Binder recognition of an oomycete mitochondrial cardiolipin hydrolase

Target, mitochondrial cardiolipin hydrolase from Oomycota (possibly one domain): MGNCIRTDATQIGSGDSFVDVLFFPDPGMPCRKFHSGEGCTRKNCKSIHDQGSSLLTFLSYLKSARKTMDICVFTITCDEIADAVLDAHERGVKVRVITDDGQAKGKGSDIQKFIDAGIPTRDDNARTYMHNKFCIIDKTILMNGSFNWSRQAVVGNDENLVIHKGGPIIGRFDEHFENLWKKYEQ

Starting minibinder: GRNFLYLLKKFEYEEDGVIYYVSIFKLKGSTYEDDNNEYDTYIVYVYSEDKKTGKKAMKTDVYWVPKPR

This is the structural model for those sequences.
């Protein structure tokens, strides 16, 4: 049995990037009036007011971005998520977006909002199928899985989103993002 | 599931007929490093309830806090 991979419990995480995983669907969308700070007066609000939803946790990681946010996601149509991306851009985070050409621009779309705000955004209006769903925050946090950034994915689909910190996986996904970014250059 | 937010501090106060509940959390795994420091991400939730109207709101602030060396 040569060099076994077993380590003691305090060493198990030393090459391990795993932070945790989010699962969807959520039981409902978060209440916009409540979570925006505007205020909710609904007597029996059916939207989420607590902090336990996977979407609210996901948004917390987007809000944590300090320097960079590289987004490579097939579908981006969830307004709550788009708002977090726009807020990061307004804070001075360097945001880049790669999305699929079939999900792209239209008046009022979230992708058009990114373009209008000056966020560098690329897609391929060709036969290339870009089906990735990952985001790299500050070259340190990777969020990757089945989760499209859509309302349907939040409340309608069985999804997973794995969260990684550090380790070789970050460099591998960063290289992939850069390759796609160059590939989709105008 | 797993707990993504580690509670650090919790307190409440009342002002002008509004009750405020403040919770300070550390976000799991969310760190940032520059040339000088490593930082943790702290999230502050301020839940408010206006006693007159029943209006309920949540305000969220994010802080990046240097770790001790």
């Amino acid at each position: 049995m040569g060099n076994c991979i077993r380590t003691d419990a305090t060493q198990i995480g030393s090459g391990d990037s795993f932070v945790d995983v989010l699962f969807f669907p959520d039981p409902g969308m978060p209440c916009r009036k409540f979570h925006s700070g505007e205020g909710c007066t609904r007597k029996n609000c059916k939207s989420i007011h607590d902090q336990g939803s996977s979407l609210l946790t996901f948004l917390s990681y987007l809000k944590s971005a300090r320097k960079t946010m590289d987004i490579c996601v097939f579908t981006i149509t969830c307004d709550e998520i788009a708002d977090a991306v726009l807020d990061a851009h307004e804070r001075g985070v360097k945001v880049r977006v790669i999305t699929d050409d079939g999900q792209a621009k239209g008046k009022g779309s979230d992708i058009q909002k990114f373009i209008d705000a000056g966020i560098p955004t690329r897609d391929d209006n060709a036969r290339t199928y870009m089906h990735n769903k990952f985001c790299i925050i500050d070259k340190t946090i990777l969020m990757n899985g089945s989760f499209n950034w859509s309302r349907q994915a939040v409340v309608g689909n069985d999804e997973n989103l794995v969260i990684h910190k550090g380790g070789p996986i970050i460099g591998r996904f960063d290289e992939h993002f850069e390759n796609l970014w160059k590939k989709y250059e105008q | 599931g797993r707990n993504f937010l580690y509670l650090l501090k919790k307190f409440e106060y009342e002002e002008d007929g509004v009750i405020y509940y403040v919770s300070i959390f550390k976000l799991k795994g969310s760190t940032y490093e520059d040339d000088n420091n490593e930082y943790d991400t702290y999230i502050v939730y301020v839940y408010s309830e206006d006693k007159k109207t029943g209006k309920k709101a949540m305000k969220t602030d994010v802080y990046w806090v240097p770790k001790p060396r």

All structures and binding outcomes here are computed predictions, not measurements.

1. The starting binder, the first template, receives Y45L/Y47F. On its third strand, Tyr45 touches target Gln51 and Tyr47 meets target Phe34. The design is predicted to bind much worse, with no reliable placement. Both hydroxyls and one ring are removed, and which loss matters is unresolved.

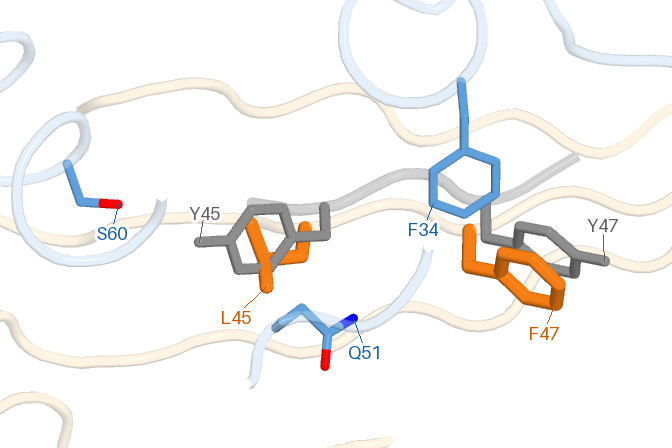
Y45L/Y47F near target Phe34, Gln51 and Ser60, with old side chains gray, new ones orange and target residues blue. Only one of the repeated predictions is pictured each time, with dashes for its possible hydrogen bonds; a bond that most other predictions lack is treated as absent in the text.

2. Y39W/Y47T alters the same strand, where binder Tyr39 grazes target Arg66 and Tyr47 contacts target Phe34. The modelled interface deteriorates. Binder Trp39 leans on target Arg66 and Thr47 still reaches target Phe34, so the contacts do not explain the decline.

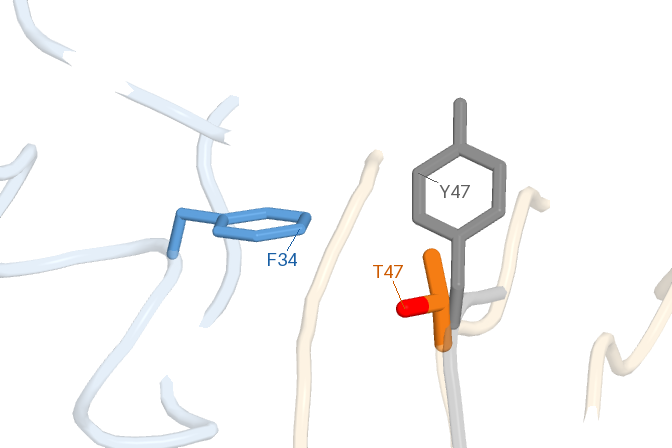
Y47T beside target Phe34.

3. In K28L/G29Y/K55A, binder loop residue Lys28 starts with a salt bridge to target Asp20 and hydrogen bonds to target Val19 and Tyr61. Gly29 skims target Val19, Ile141 and Lys165, while Lys55, on the fourth strand, touches target Gly39 and Thr41. The combination is computed to be strongly unfavorable. Binder Tyr29 reaches target Val19 and Lys165, but Leu28 and Ala55 contribute little contact, a loss that may outweigh the gain.

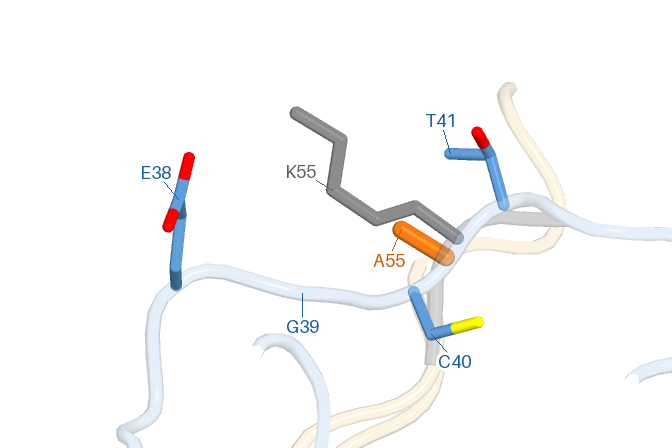
K55A with target Glu38, Gly39, Cys40 and Thr41.

4. L27V/K28R changes binder Lys28 and its second-strand neighbor Leu27, which rests against target helix residues Ser60 and Tyr61. These replacements are predicted to weaken binding greatly. Binder Val27 loses steady contact, perhaps being too short. Arg28 keeps the charge but not the salt bridge, and its backbone bonds to target Lys165 instead.

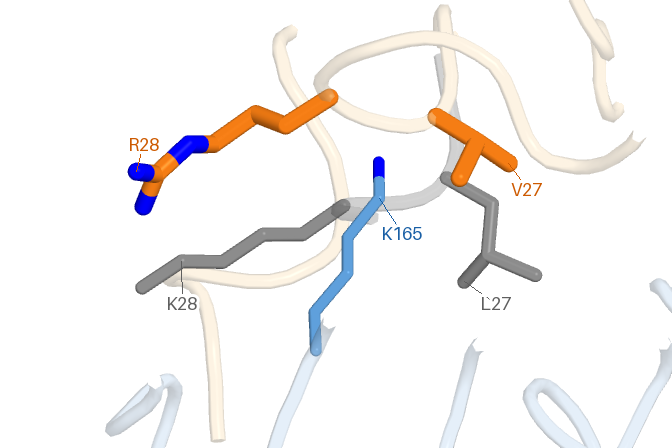
L27V/K28R near target Lys165, with the old binder laid onto the new pose.

5. L27Y/W64F replaces binder Leu27, at target Ser60 and Tyr61, and fourth-strand Trp64, which touches target Arg66 and hydrogen-bonds to the backbone of target Ser64. The modelled interface deteriorates sharply, leaving the pose uncertain. Phenylalanine lacks the indole's hydrogen-bond donor, a possible cause, although the new tyrosine could also be responsible.

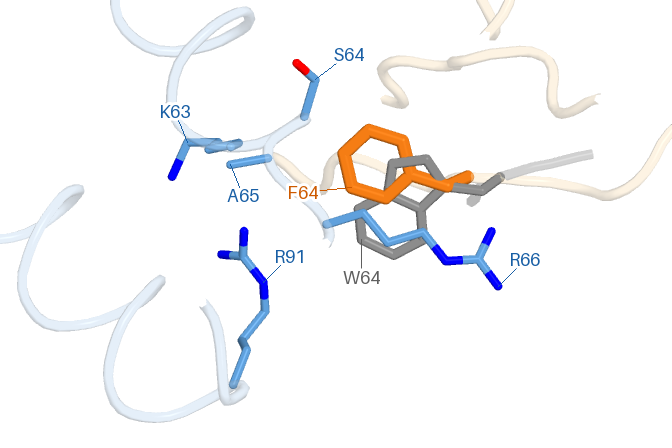
W64F near target Lys63, Ser64 and Arg66, with the variant laid onto the template's pose.

6. F4D/L27F/Y47E involves binder loop residue Phe4, which contacts target Asp20, Leu22, Thr57 and Tyr61, together with Leu27 at the target helix and Tyr47 at target Phe34. The design is predicted to bind better and becomes the template. Binder Asp4 hydrogen-bonds to target Tyr61, Phe27 lies against target Tyr61 and Ser64, and Glu47 still touches target Phe34. Binder Arg2 gains a hydrogen bond to target Ser60. Better engagement of the helix may offset the like charges of binder Asp4 and target Asp20, and the loss of binder Lys28's salt bridge. No single replacement can be credited.

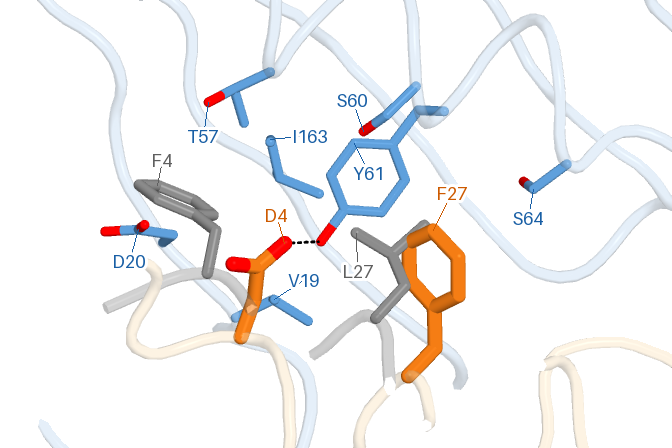
F4D/L27F with target Asp20, Thr57, Ser60, Tyr61 and Ser64.

7. F27I/S30K/Y45E changes binder Phe27, at target Tyr61 and Ser64; Ser30, whose loop backbone bonds to target Lys165; and Tyr45, at target Gln51. The result is computed to be very unfavorable, and no dependable pose emerges. Losing aromatic surface, or placing a positive charge near target Lys165, might be the cause.

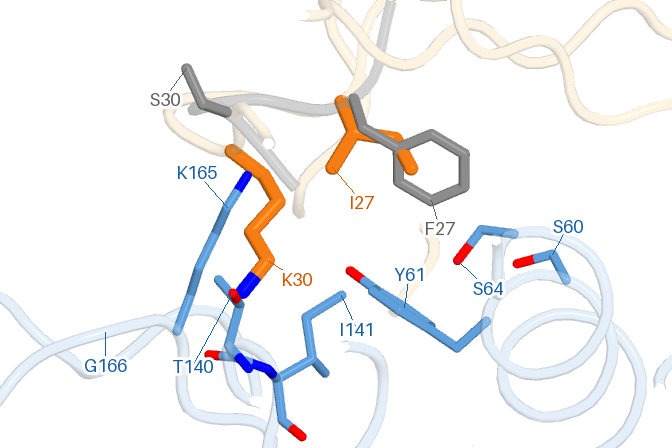
F27I/S30K near target Tyr61, Ser64 and Lys165, with the variant laid onto the template's pose.

8. In L8Y/T31Y/E47Y, the binder's first-strand Leu8 has no lasting target contact, loop residue Thr31 touches target Ile141, and Glu47 touches target Phe34. Predicted binding is essentially unchanged, and the template stays. Binder Tyr8 remains unengaged, Tyr47 keeps target Phe34, and Tyr31 adds target Lys165. Binder Tyr32, however, loses target Lys67 and Asp138, so gains and losses may cancel.

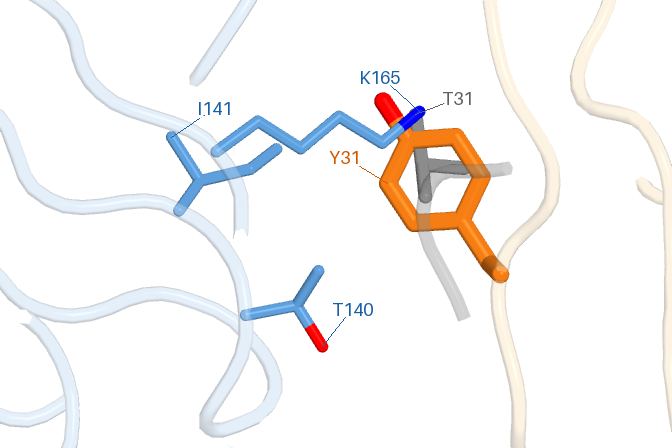
T31Y with target Thr140, Ile141 and Lys165.

9. Y39H/K55L/M58S replaces the binder's now unengaged Tyr39 and two fourth-strand residues. Lys55 hydrogen-bonds to the backbone of target Glu38, while Met58 lies against target Phe34 and pairs its backbone with target Phe34 and Gly37. The design is predicted to bind worse. Binder His39 makes no steady contact, and Leu55 touches the target loop without the hydrogen bond. Ser58 keeps the pairing and bonds to target His35, but may cover the target's Phe34 ring less well than methionine.

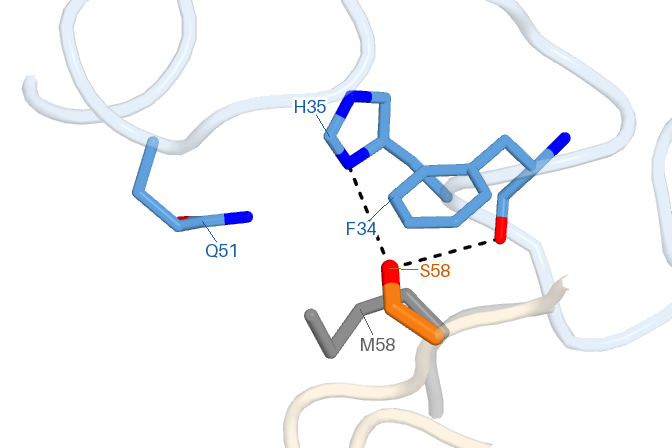
M58S with target Phe34, His35 and Gln51.

10. A57Y/M58N alters binder Ala57, which sits against target Gly37, and Met58, beside target Phe34. The modelled interface deteriorates severely, with no trustworthy placement. A bulky ring may crowd the closely paired backbones, and asparagine offers little nonpolar surface.

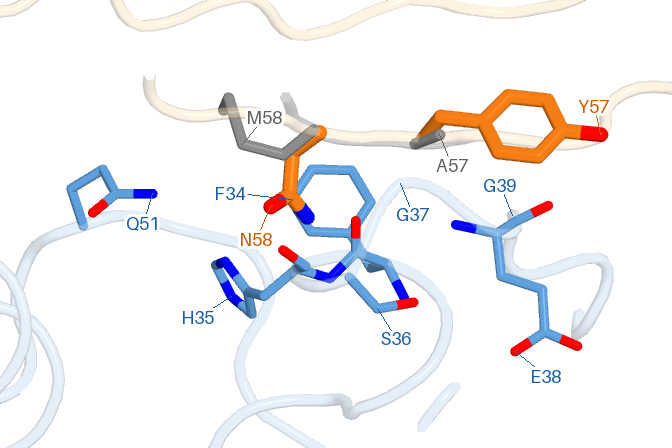
A57Y/M58N near target Phe34, His35 and Gly37, with the variant laid onto the template's pose.

11. Y32Q/A57V/V62D changes binder loop residue Tyr32, which contacts target Arg66, Lys67 and Asp138; Ala57, at target Gly37; and fourth-strand Val62, at target Lys63 and Ser64. The replacements are predicted to weaken binding drastically, and the pose is unresolved. Lost packing and crowding at target Gly37 are both plausible reasons.

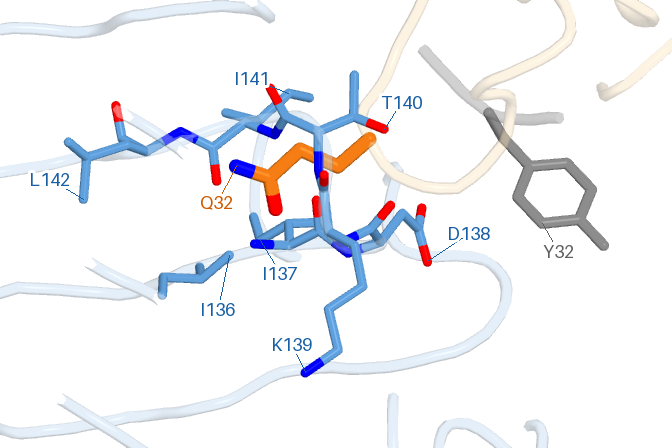
Y32Q near target Ile137, Asp138 and Ile141, with the variant laid onto the template's pose.

12. G29A/K56M concerns binder Gly29, whose backbone bonds to target Lys165, and fourth-strand Lys56, which touches target Phe34 and pairs its backbone with target Cys40. The change is computed to be favorable, and this design becomes the template. Binder Ala29 nestles against target Val19 and Lys165, Met56 keeps the lysine's contacts, and binder Glu38 gains a salt bridge to target Lys165. The methyl group may fill a small gap, and uncharged methionine may suit the aromatic ring, but their effects are not separated.

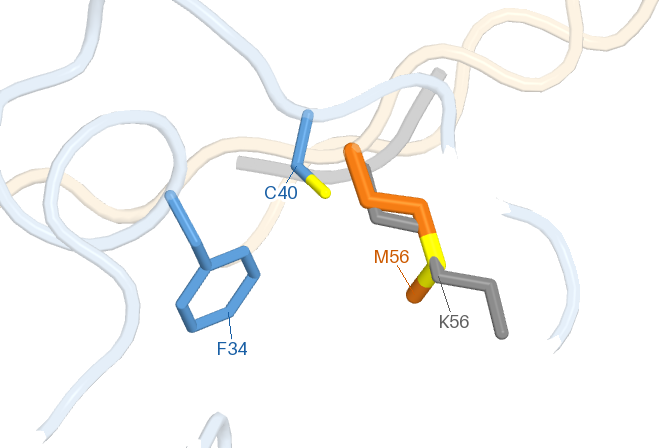
K56M with target Phe34 and Cys40.

13. F27I/Y32F/A57L replaces binder Phe27, now against target Ser60, Tyr61 and Ser64; Tyr32, at target Arg66, Lys67 and Asp138; and Ala57, at target Gly37. The design is predicted to bind far worse. The pose shifts, bringing binder Ile27 to target Asp20, Phe32 to target Val19 and Lys165, and Leu57 to target Gly39. These side chains apparently cannot jointly hold the earlier arrangement.

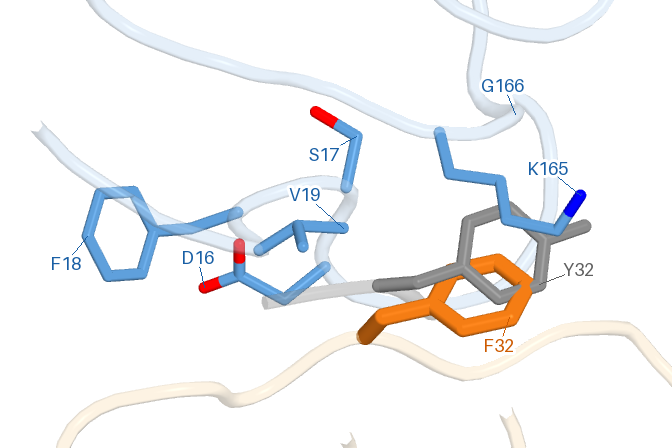
Y32F near target Phe18, Val19 and Lys165, with the old binder laid onto the new pose.

14. F27S/S30Y/T60W changes binder Phe27 at the target helix; Ser30, which only brushes target Thr140 and Lys165; and fourth-strand Thr60, at target Lys63. The modelled interface deteriorates markedly. Binder Tyr30 reaches target Tyr61, Ser64, Ile137 and Ile141 and bonds to target Asp138, while Trp60 holds target Lys63. Binder Ser27 loses contact, suggesting that the additions cannot make up for the missing phenyl ring.

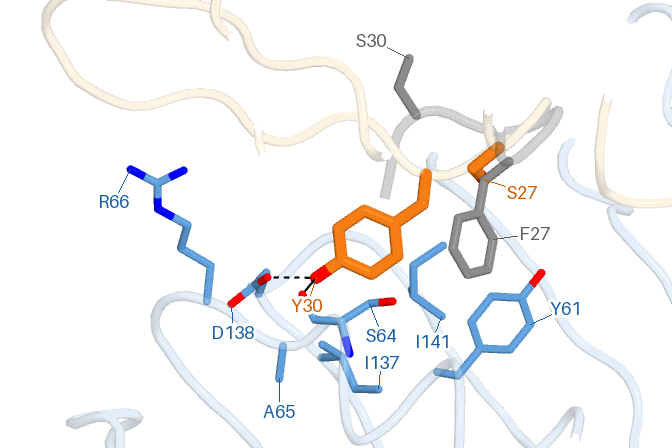
F27S/S30Y with target Tyr61, Ser64, Ile137, Asp138 and Ile141.

15. In R2W/Y39L/Y45Q, binder loop residue Arg2 starts hydrogen-bonded to target Thr57 and Ser60, Tyr39 grazes target Arg66, and Tyr45 touches target Gln51. The set is computed to be highly unfavorable. The binder shifts, with Trp2 bonding to target Gln51 and Thr57, Leu39 touching target Arg66, and Gln45 keeping target Gln51. Binder Tyr32 loses target Arg66, so the new contacts may come at the expense of the wider fit.

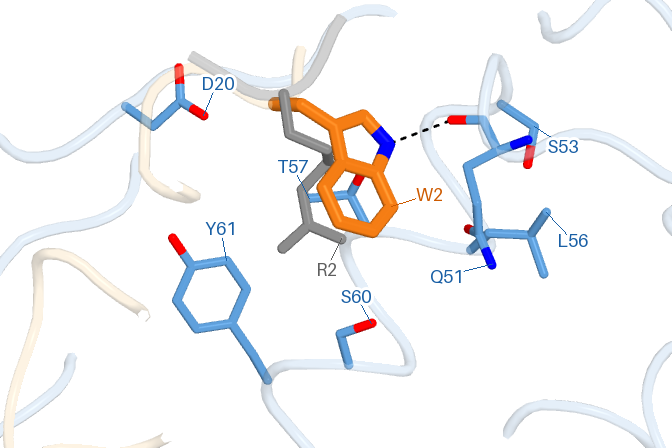
R2W with target Gln51, Thr57, Ser60 and Tyr61.

The best design overall is design 12, which carries F4D/L27F/G29A/Y47E/K56M and is predicted to bind better than the start, with a confidently modelled interface: GRNDLYLLKKFEYEEDGVIYYVSIFKFKASTYEDDNNEYDTYIVYVESEDKKTGKMAMKTDVYWVPKPR

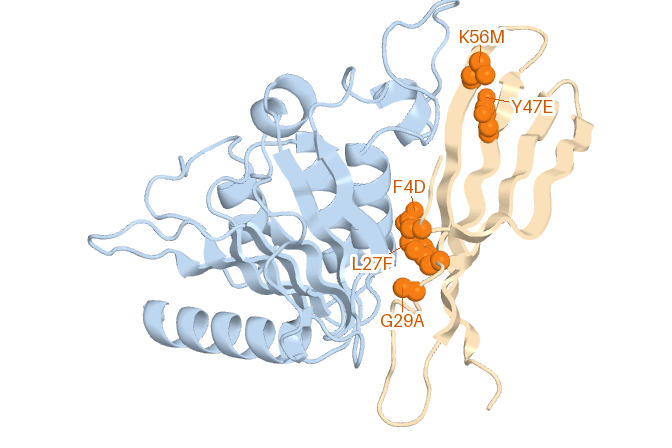
The final complex, with the target pale blue, the binder pale orange and side chains that differ from the start as orange spheres.

Because replacements always come in groups, preferences at single positions are inferences. Along the target helix from Thr57 to Ser64, the predictions favor a binder with phenylalanine at position 27, hydrogen-bonding side chains at 2 and 4, and Val62 and Trp64 retained. Around target Phe34 to Cys40, they favor backbone pairing, with methionines at binder positions 56 and 58 and a small alanine between them. Binder position 47 appears to accept glutamate or tyrosine.

Elsewhere, the predictions favor binder Ala29 and Glu38 near target Lys165, Tyr32 beside target Arg66, and Tyr45 at target Gln51. They disfavor designs that enlarge binder position 57, put small or β-branched residues at 27, make 58 polar, or give up Tyr32 or Tyr45.